# An antibody Fv against Mini-ribonuclease 3

The binder covers a largely helical surface of Mini-ribonuclease 3 from Eubacteriales. The site brings together a helix from early in the chain, helices near the C-terminus, a short connecting loop and the N-terminal tail.

Target sequence: MIIPFFTVDLREASASVLAYIGDSVYELYVRCHVAEKFSTSSGKMHKHTIKYSSATSQAVAMRALEKELTEEEDKYYRRGRNSNPNSMSKNAAPADYMEATGFESLLGYLFLDNQNARMEYIISKAFEYIDSQNKG

Starting Fv: VH: QVQLQESGPGLVKPSQTLSLTCSFSAFSLSLAFFQAGWIRQPSGKGLEWLAHIRGNDKTYYNPSLKSRLTISKDTSKNQVSLKITSVTAADTAVYFCAHLTLLLKSFVYWGQGTLVTVSS VL: DIQMTQSTSSLSASVGDRVTITCRASQSISNNLNWYQQKPGKAVKLLIYPASNLESGVPSRFSGSGSGTDYTLTISSLQQEDFATYFCQQSGGLPFTFGQGTKLEIK

Predicted structure:
Amino acid sequence: MIIPFFTVDLREASASVLAYIGDSVYELYVRCHVAEKFSTSSGKMHKHTIKYSSATSQAVAMRALEKELTEEEDKYYRRGRNSNPNSMSKNAAPADYMEATGFESLLGYLFLDNQNARMEYIISKAFEYIDSQNKG
Amino acid sequence: QVQLQESGPGLVKPSQTLSLTCSFSAFSLSLAFFQAGWIRQPSGKGLEWLAHIRGNDKTYYNPSLKSRLTISKDTSKNQVSLKITSVTAADTAVYFCAHLTLLLKSFVYWGQGTLVTVSS
Amino acid sequence: DIQMTQSTSSLSASVGDRVTITCRASQSISNNLNWYQQKPGKAVKLLIYPASNLESGVPSRFSGSGSGTDYTLTISSLQQEDFATYFCQQSGGLPFTFGQGTKLEIK
Repeated sequence: MIIPFFTVDLREASASVLAYIGDSVYELYVRCHVAEKFSTSSGKMHKHTIKYSSATSQAVAMRALEKELTEEEDKYYRRGRNSNPNSMSKNAAPADYMEATGFESLLGYLFLDNQNARMEYIISKAFEYIDSQNKG
Repeated sequence: QVQLQESGPGLVKPSQTLSLTCSFSAFSLSLAFFQAGWIRQPSGKGLEWLAHIRGNDKTYYNPSLKSRLTISKDTSKNQVSLKITSVTAADTAVYFCAHLTLLLKSFVYWGQGTLVTVSS
Repeated sequence: DIQMTQSTSSLSASVGDRVTITCRASQSISNNLNWYQQKPGKAVKLLIYPASNLESGVPSRFSGSGSGTDYTLTISSLQQEDFATYFCQQSGGLPFTFGQGTKLEIK
């Protein structure tokens, strides 16, 4: 069982706090998924992990998921997406970085609101969308 | 919203095979973290976990009934099925299907249940 | 197998009462304990997942506590809709096992 070390009033949590937590939660699920499927050398597992965890891949997933969000989920996604970071990543387009931050904020919200089943559904759908894009 | 609905025969004769089906809505059985299982409740008694299955087809069985149980899924029909062979009156129960979370292992969504009576 | 025991099979109470339902495991389950509510003709409802986390949408009058082998479900001020049967379930090891249930009845 995972025990949270941080009690957060969701009405007071900033988008950056939600995305910070959501990034860690998403990464945990990615690494469990990769380790189960590709238990090889750590270098190969890292390569497969980046397939799901990169900002570009998170953006692919989030764009496809947008139509499945509830009104409340859309609110937390948009708060993360519209948060305006002062730095730009050289590894991702600005639009992709914004989408990835929205995705992480959504997951942070679901995790802190104890919506574990919904969160696992969203992450599973994200994997499905990322996998389908790589086939094309 | 995830919805689950059991379908079963209602009445089964002793020594025959009991077959149950659970239909899922709004949740694909092919999803990486999907899990679903079966729990039964004899009349006026407690709940007994029978089996569960993951999206990767890994299966888990209650050892007390393992030799009689088969759980499977059909992703094209979005259905999970349970078979119980060689039934007796002791298998008379309400049978529930339920969605099991991967990380915290809790049965978060349940069907309404279907009564199966084993009678000659 | 980990045996789960709810020592009280039936409990009578009035609206507004504070109610405590207990559950004991035959060995330590490291807080891997869920609580469920069952009403006749309705789907079983998850209330508490390991061992004190309130499921989304469950009223705050429900709380879970305990550790090791001994766990409790508390309803701080009983409402009319809370009359039901309550089950604990351990998720610390396979087979998953349930307590026999505690039926909460109107006094």

Numbering is sequential along each chain and follows no antibody scheme. Binder residues are marked VH or VL.

In the starting design, VH F27, L31 and F33 lie along the target helix that carries Y121 and S124. The backbone of VH L102 and L103 hydrogen-bonds to target E120, VH R54 forms a salt bridge with target E36, and VL Y49 meets target N114 and N116.

All structures and outcomes here come from a structure prediction model, so real binding may differ. Each variant is made from the current lead, the best design so far, and compared with it.

## The edges of the site

What does VL N53R do in CDR-L2?

Result: The variant ranks higher than the starting design and becomes the current lead. The asparagine has no lasting contact with the target, whereas arginine hydrogen-bonds to the backbone of target L112 and rests against N114. Nearby, VL Y49 rearranges its bonds to target N114 and N116, while VH L104 loses touch with target M1. The likely advantage is reach, since arginine carries its hydrogen-bond donors at the end of a long, flexible chain.

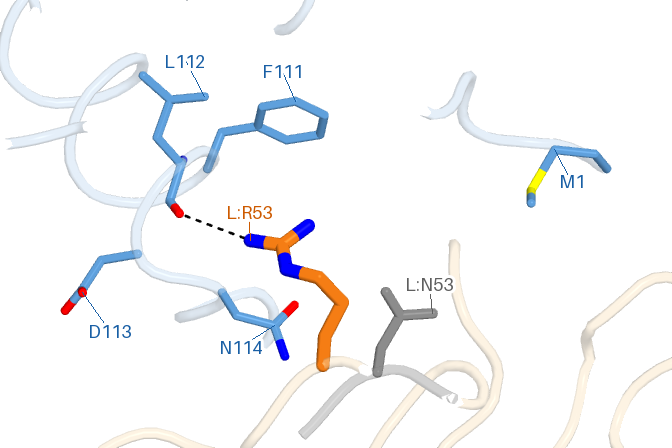
VL N53R, with the old side chain in gray, the new one in orange and target M1, F111, L112, D113 and N114 in blue. In every panel, a dashed line is a polar contact in that particular model; a bond that most other predictions lack is treated as absent in the text.

How does VH G55S fare in CDR-H2?

Result: This mutation is predicted to strengthen binding and is carried forward, making the current lead VL N53R + VH G55S. Neither glycine nor serine makes a consistent contact with the target, so the interface does not explain the gain. Serine allows fewer backbone conformations and might steady the loop beside VH R54.

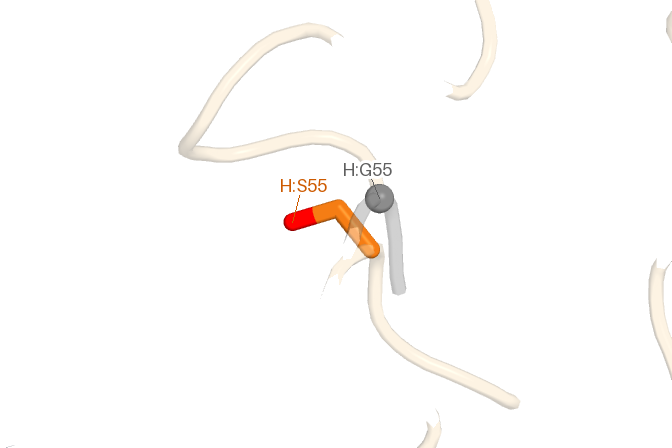
VH G55S, with no target residue near enough to be shown.

## CDR-H3 and CDR-H1 on the target helices

What happens when VH L104H puts a histidine in CDR-H3?

Result: It scores below the current lead. Leucine sits against target I3 and N116, and histidine keeps only I3. Elsewhere, VH L103 parts from target Y29, and VL R53 loses a hydrogen bond to the backbone of target F111. A flat, polar ring may fit this spot less well and unsettle its neighbours.

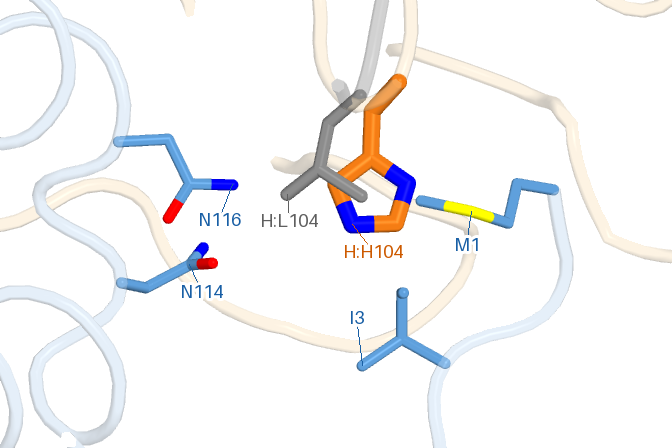
VH L104H beside target M1, I3, N114 and N116.

How does the smaller side chain of VH L31V affect CDR-H1?

Result: The variant is a poorer predicted binder and is set aside. Leucine spans target Y121, S124 and K125, about a turn of helix, while valine touches only S124. VH F33 also loses its contact with target H33. Valine is still hydrophobic but appears too short to cover the patch.

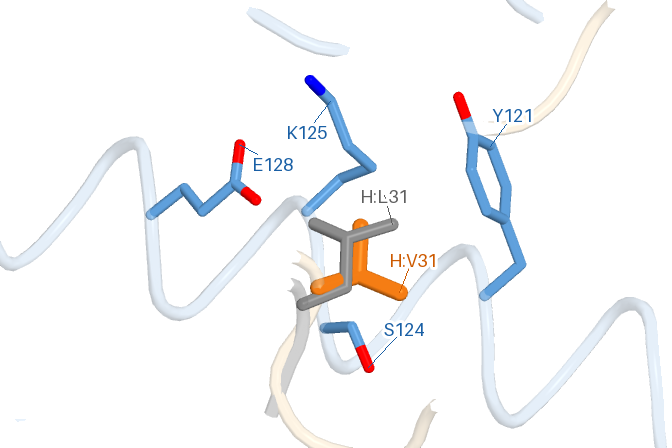
VH L31V facing target Y121, S124, K125 and E128.

What comes of the aromatic ring that VH L103F adds to CDR-H3?

Result: The mutation is predicted to be tolerated, with about the same ranking, so the current lead keeps leucine. Phenylalanine preserves the packing against target M1 and Y29 and the backbone hydrogen bond to E120, and it also reaches target I3 and L28. This hydrophobic patch seems to have room for a ring, although the added contacts bring no evident gain.

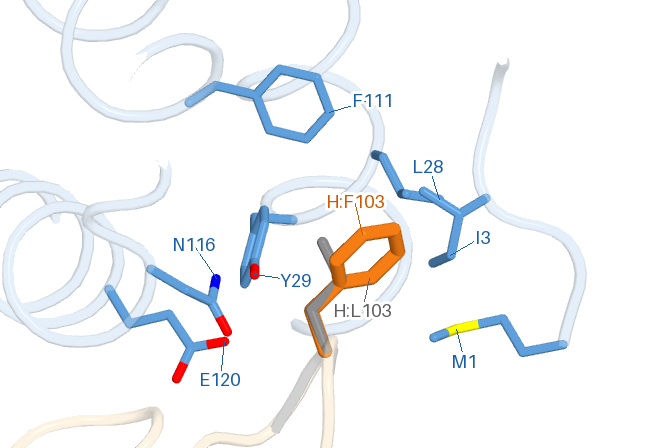
VH L103F among target M1, I3, L28, Y29 and E120.

And how does the same exchange fare in CDR-H1, as VH L31F?

Result: It ranks lower than the current lead. Phenylalanine touches target Y121, S124 and K125, as leucine does, and extends to E128, so no lost contact accounts for the drop. The rigid ring may sit awkwardly among these partly charged residues. Touching more of the target need not mean fitting it better.

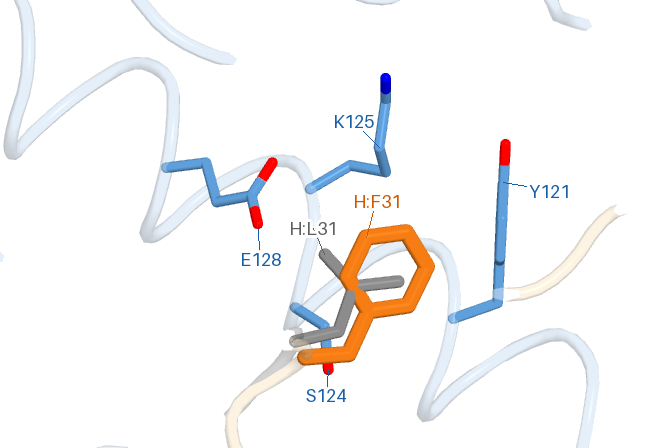
VH L31F alongside target Y121, S124, K125 and E128.

What is the effect of a small polar residue in CDR-H3, through VH L104T?

Result: The mutation is predicted to weaken binding, and leucine stays. Threonine trades the packing against target I3 and N116 for a hydrogen bond to N116. The contact of VH F33 with target H33 disappears, as does the bond from VL R53 to the backbone of target F111. Together with the histidine variant, this suggests that the position benefits from nonpolar packing.

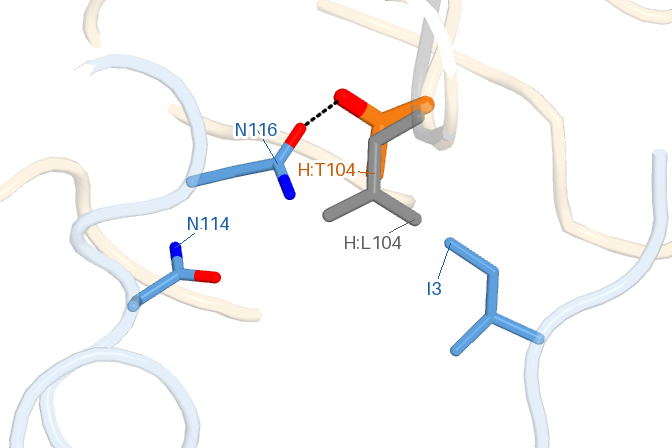
VH L104T near target I3, N114 and N116.

Where does VH L103Q, an amide at the neighbouring position, rank?

Result: It scores far below the current lead. The contacts barely reflect this, since glutamine still lies against target M1 and Y29 and keeps the backbone bond to E120. VH L31 gains target E128, and VH F33 gains target E120 while losing H33. A plausible cause is the cost of burying a polar amide in a hydrophobic patch, which would also explain why leucine and phenylalanine do about equally well.

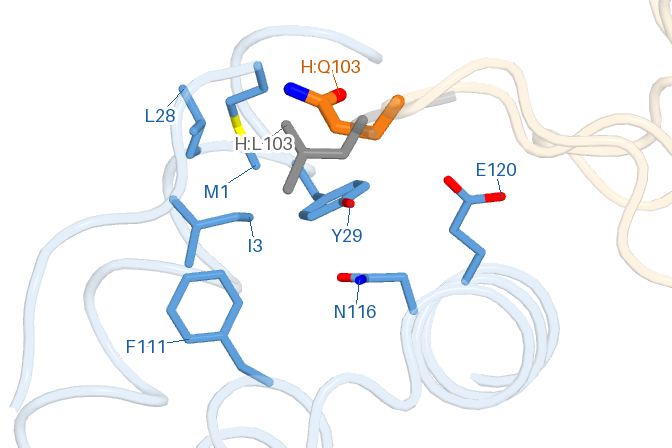
VH L103Q surrounded by target M1, I3, L28, Y29 and E120.

## CDR-L3 and CDR-H2 at the periphery

What follows when VL G92N adds a side chain to CDR-L3?

Result: The ranking is essentially unchanged, and the mutation is not carried forward. Neither glycine nor asparagine engages the target in a sustained way, which is consistent with a position outside the interface.

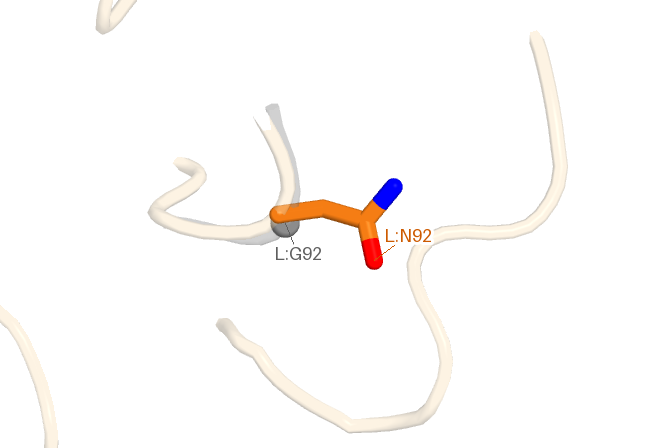
VL G92N, with no target residue within drawing distance.

How does the positive charge of VH N56K play out in CDR-H2?

Result: The mutation is predicted to be damaging, so asparagine remains. It only grazes target E36, and lysine makes no stable contact at all. An acidic residue in the vicinity therefore does not guarantee a salt bridge. So faint a lost contact explains little, though a further positive charge near VH R54 might disturb the loop.

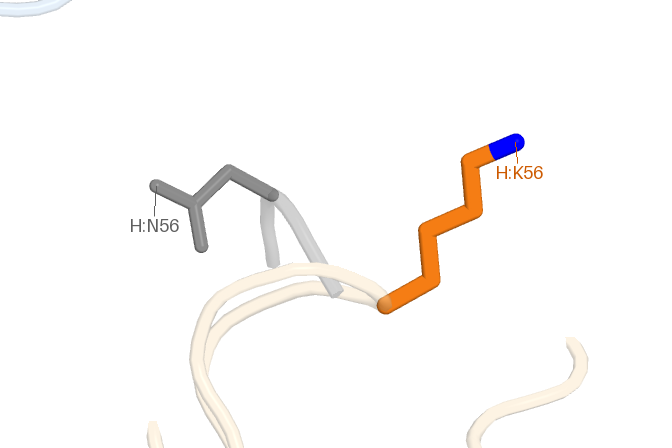
VH N56K, with the old binder overlaid on the new pose and no target residue close enough to appear.

## VH along the helical face

What about VH L31I, which swaps leucine for its isomer in CDR-H1?

Result: This variant ranks lower than the current lead. Isoleucine holds on to target Y121 and S124 but misses K125. The two side chains match in size and are similarly hydrophobic, so shape is the probable cause: isoleucine, like valine, branches right next to the backbone.

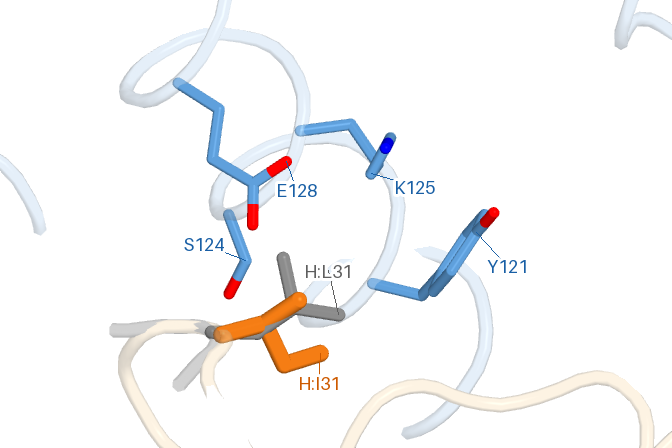
VH L31I opposite target Y121, S124, K125 and E128.

What does the larger side chain of VH L102F do in CDR-H3?

Result: The variant is a better predicted binder, and the current lead becomes VL N53R + VH G55S + VH L102F. Leucine contributes only a backbone hydrogen bond to target E120. Phenylalanine keeps that bond and settles against target Y29 and C32. Covering this aromatic and sulfur-containing surface apparently outweighs the packing that VH F33 loses with target H33 and S124.

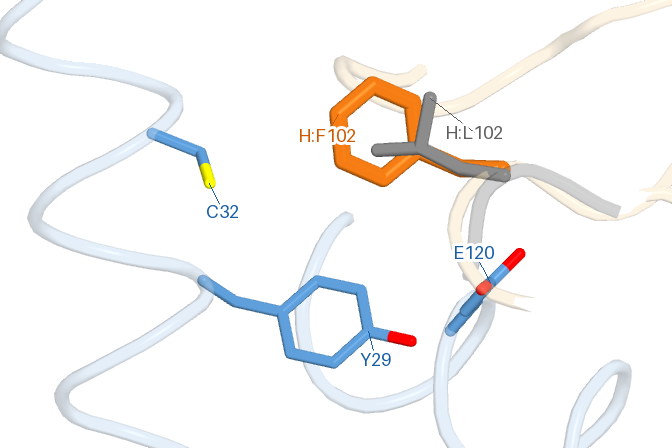
VH L102F with target Y29, C32 and E120.

## The target's N114 loop and the helix beyond

What happens when VL E55A removes a negative charge from CDR-L2?

Result: It scores about level with the current lead, which keeps glutamate. Both residues merely brush target N114, so neither the charge nor the length of this side chain seems to matter much.

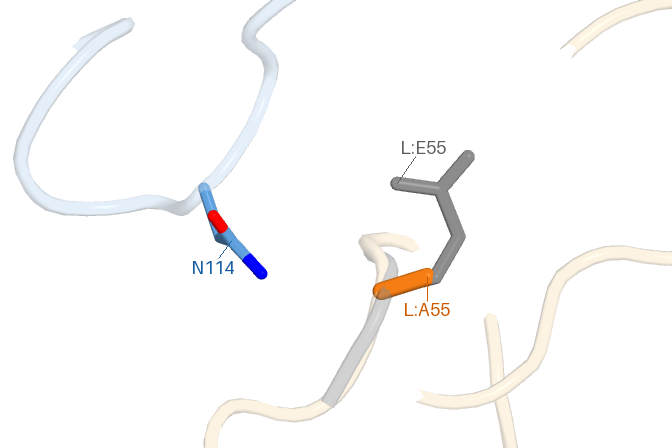
VL E55A next to target N114.

How does VL R53T, in the same loop, compare?

Result: Predicted binding weakens, and arginine is retained. Threonine still leans on target N114 but lacks arginine's hydrogen bonds to that residue and to the backbone of target F111 and L112. VL Y49 also loses its backbone bond to target N114, and VH F33 gives up contacts with target I123 and S124, although VH L31 gains target E128. Like the original asparagine, threonine is probably too short to reach the backbone groups that arginine uses.

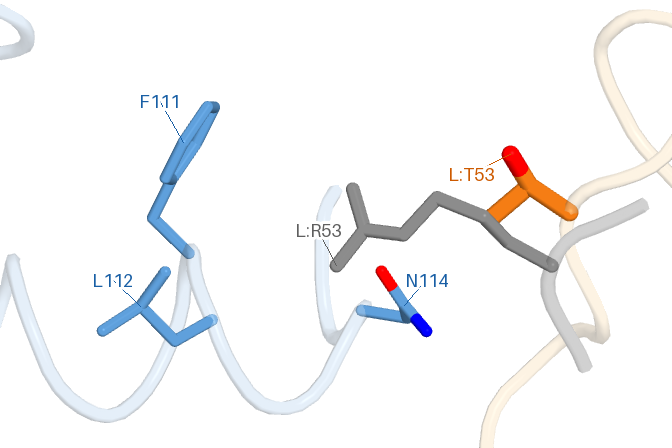
VL R53T beside target F111, L112 and N114.

And what of a hydrophobic residue there, with VL R53I?

Result: It scores below the current lead. Isoleucine packs against target I3 and N114 but cannot form arginine's side-chain hydrogen bonds. VL Y49 also loses part of its hold on target N114 and N116. Nonpolar contact appears to be a poor substitute for hydrogen bonding at this helix end, where backbone carbonyls typically lie exposed.

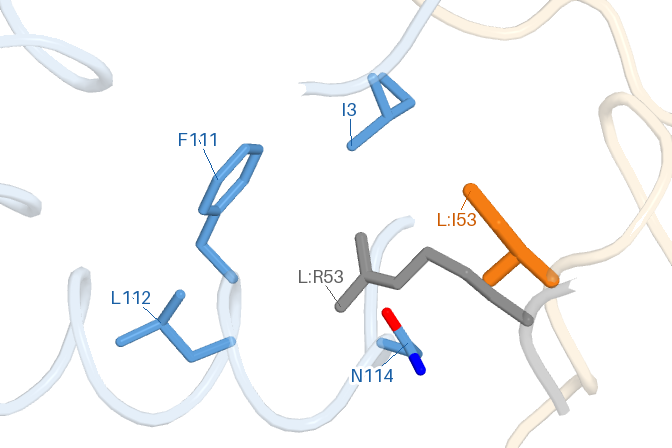
VL R53I near target I3, F111, L112 and N114.

How does CDR-H1 respond to the polar mutation VH L31N?

Result: The variant is a poorer predicted binder than the current lead. Asparagine touches only target S124, giving up Y121 and K125. It branches much as leucine does, but its amide is presumably a worse partner for a tyrosine ring and the hydrocarbon stem of a lysine. The variants at this position suggest that both shape and hydrophobicity count.

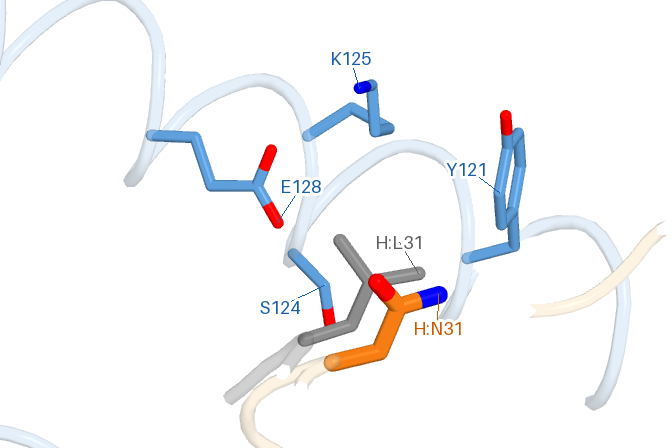
VH L31N across from target Y121, S124, K125 and E128.

What is the effect of VL Y49T, in the framework just before CDR-L2?

Result: The mutation is predicted to be tolerated, ranking about the same, and is not adopted. Threonine keeps the bond from its own backbone to target N114. It loses tyrosine's packing against target N114 and N116 and the hydrogen bonds to their backbone. VL R53 gains a backbone bond to target N114, which may partly compensate.

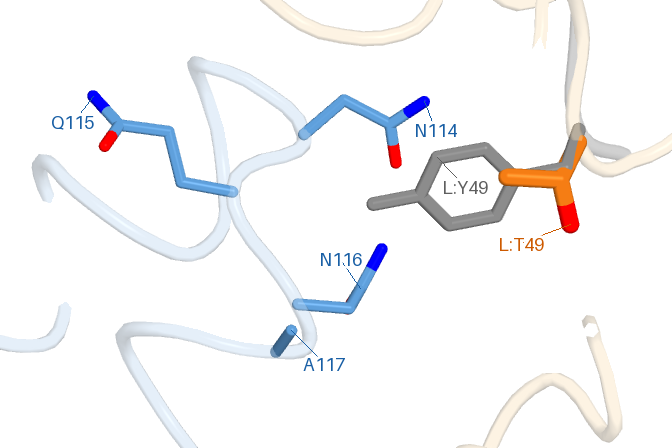
VL Y49T with target N114, Q115, N116 and A117.

## The whole interface

The best design overall is VL N53R + VH G55S + VH L102F. It ranks far higher than the starting design, and its interface is predicted with confidence.

Final Fv: VH: QVQLQESGPGLVKPSQTLSLTCSFSAFSLSLAFFQAGWIRQPSGKGLEWLAHIRSNDKTYYNPSLKSRLTISKDTSKNQVSLKITSVTAADTAVYFCAHLTFLLKSFVYWGQGTLVTVSS VL: DIQMTQSTSSLSASVGDRVTITCRASQSISNNLNWYQQKPGKAVKLLIYPASRLESGVPSRFSGSGSGTDYTLTISSLQQEDFATYFCQQSGGLPFTFGQGTKLEIK

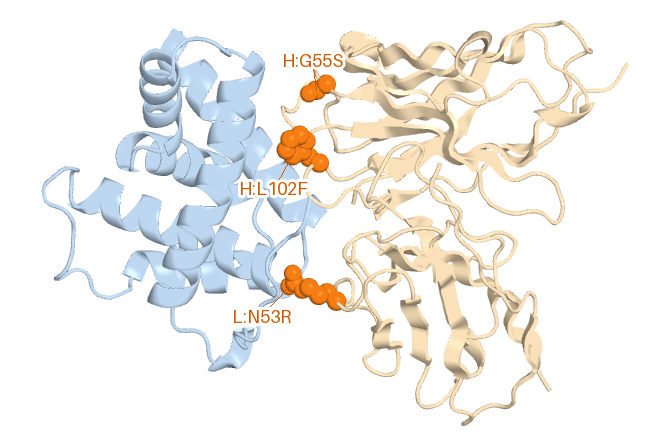
The final complex, with the target in pale blue, the binder in pale orange and the side chains from VL N53R + VH G55S + VH L102F as orange spheres.

What does this target want from a binder?

The predictions favor a hydrophobic CDR-H3 whose backbone hydrogen-bonds to target E120. That means phenylalanine at VH 102 against target Y29 and C32, leucine or phenylalanine at VH 103 against target M1, I3 and Y29, and leucine at VH 104 against target I3 and N116. At VH 31, leucine suits target Y121, S124 and K125 better than any alternative tried.

At the edges, they favor arginine at VL 53, a long donor that reaches the backbone of target F111 and L112, and serine over glycine at VH 55. VH F27, F33, R54, T101, V108 and Y109 also contact the target in the model, but their preferences are untested. VL 49, 55 and 92 each tolerate the mutation tried.

Above all, the predictions argue against polar glutamine at VH 103. They also disfavor polar residues at VH 104, smaller, bulkier or differently branched ones at VH 31, shorter ones at VL 53, and lysine at VH 56.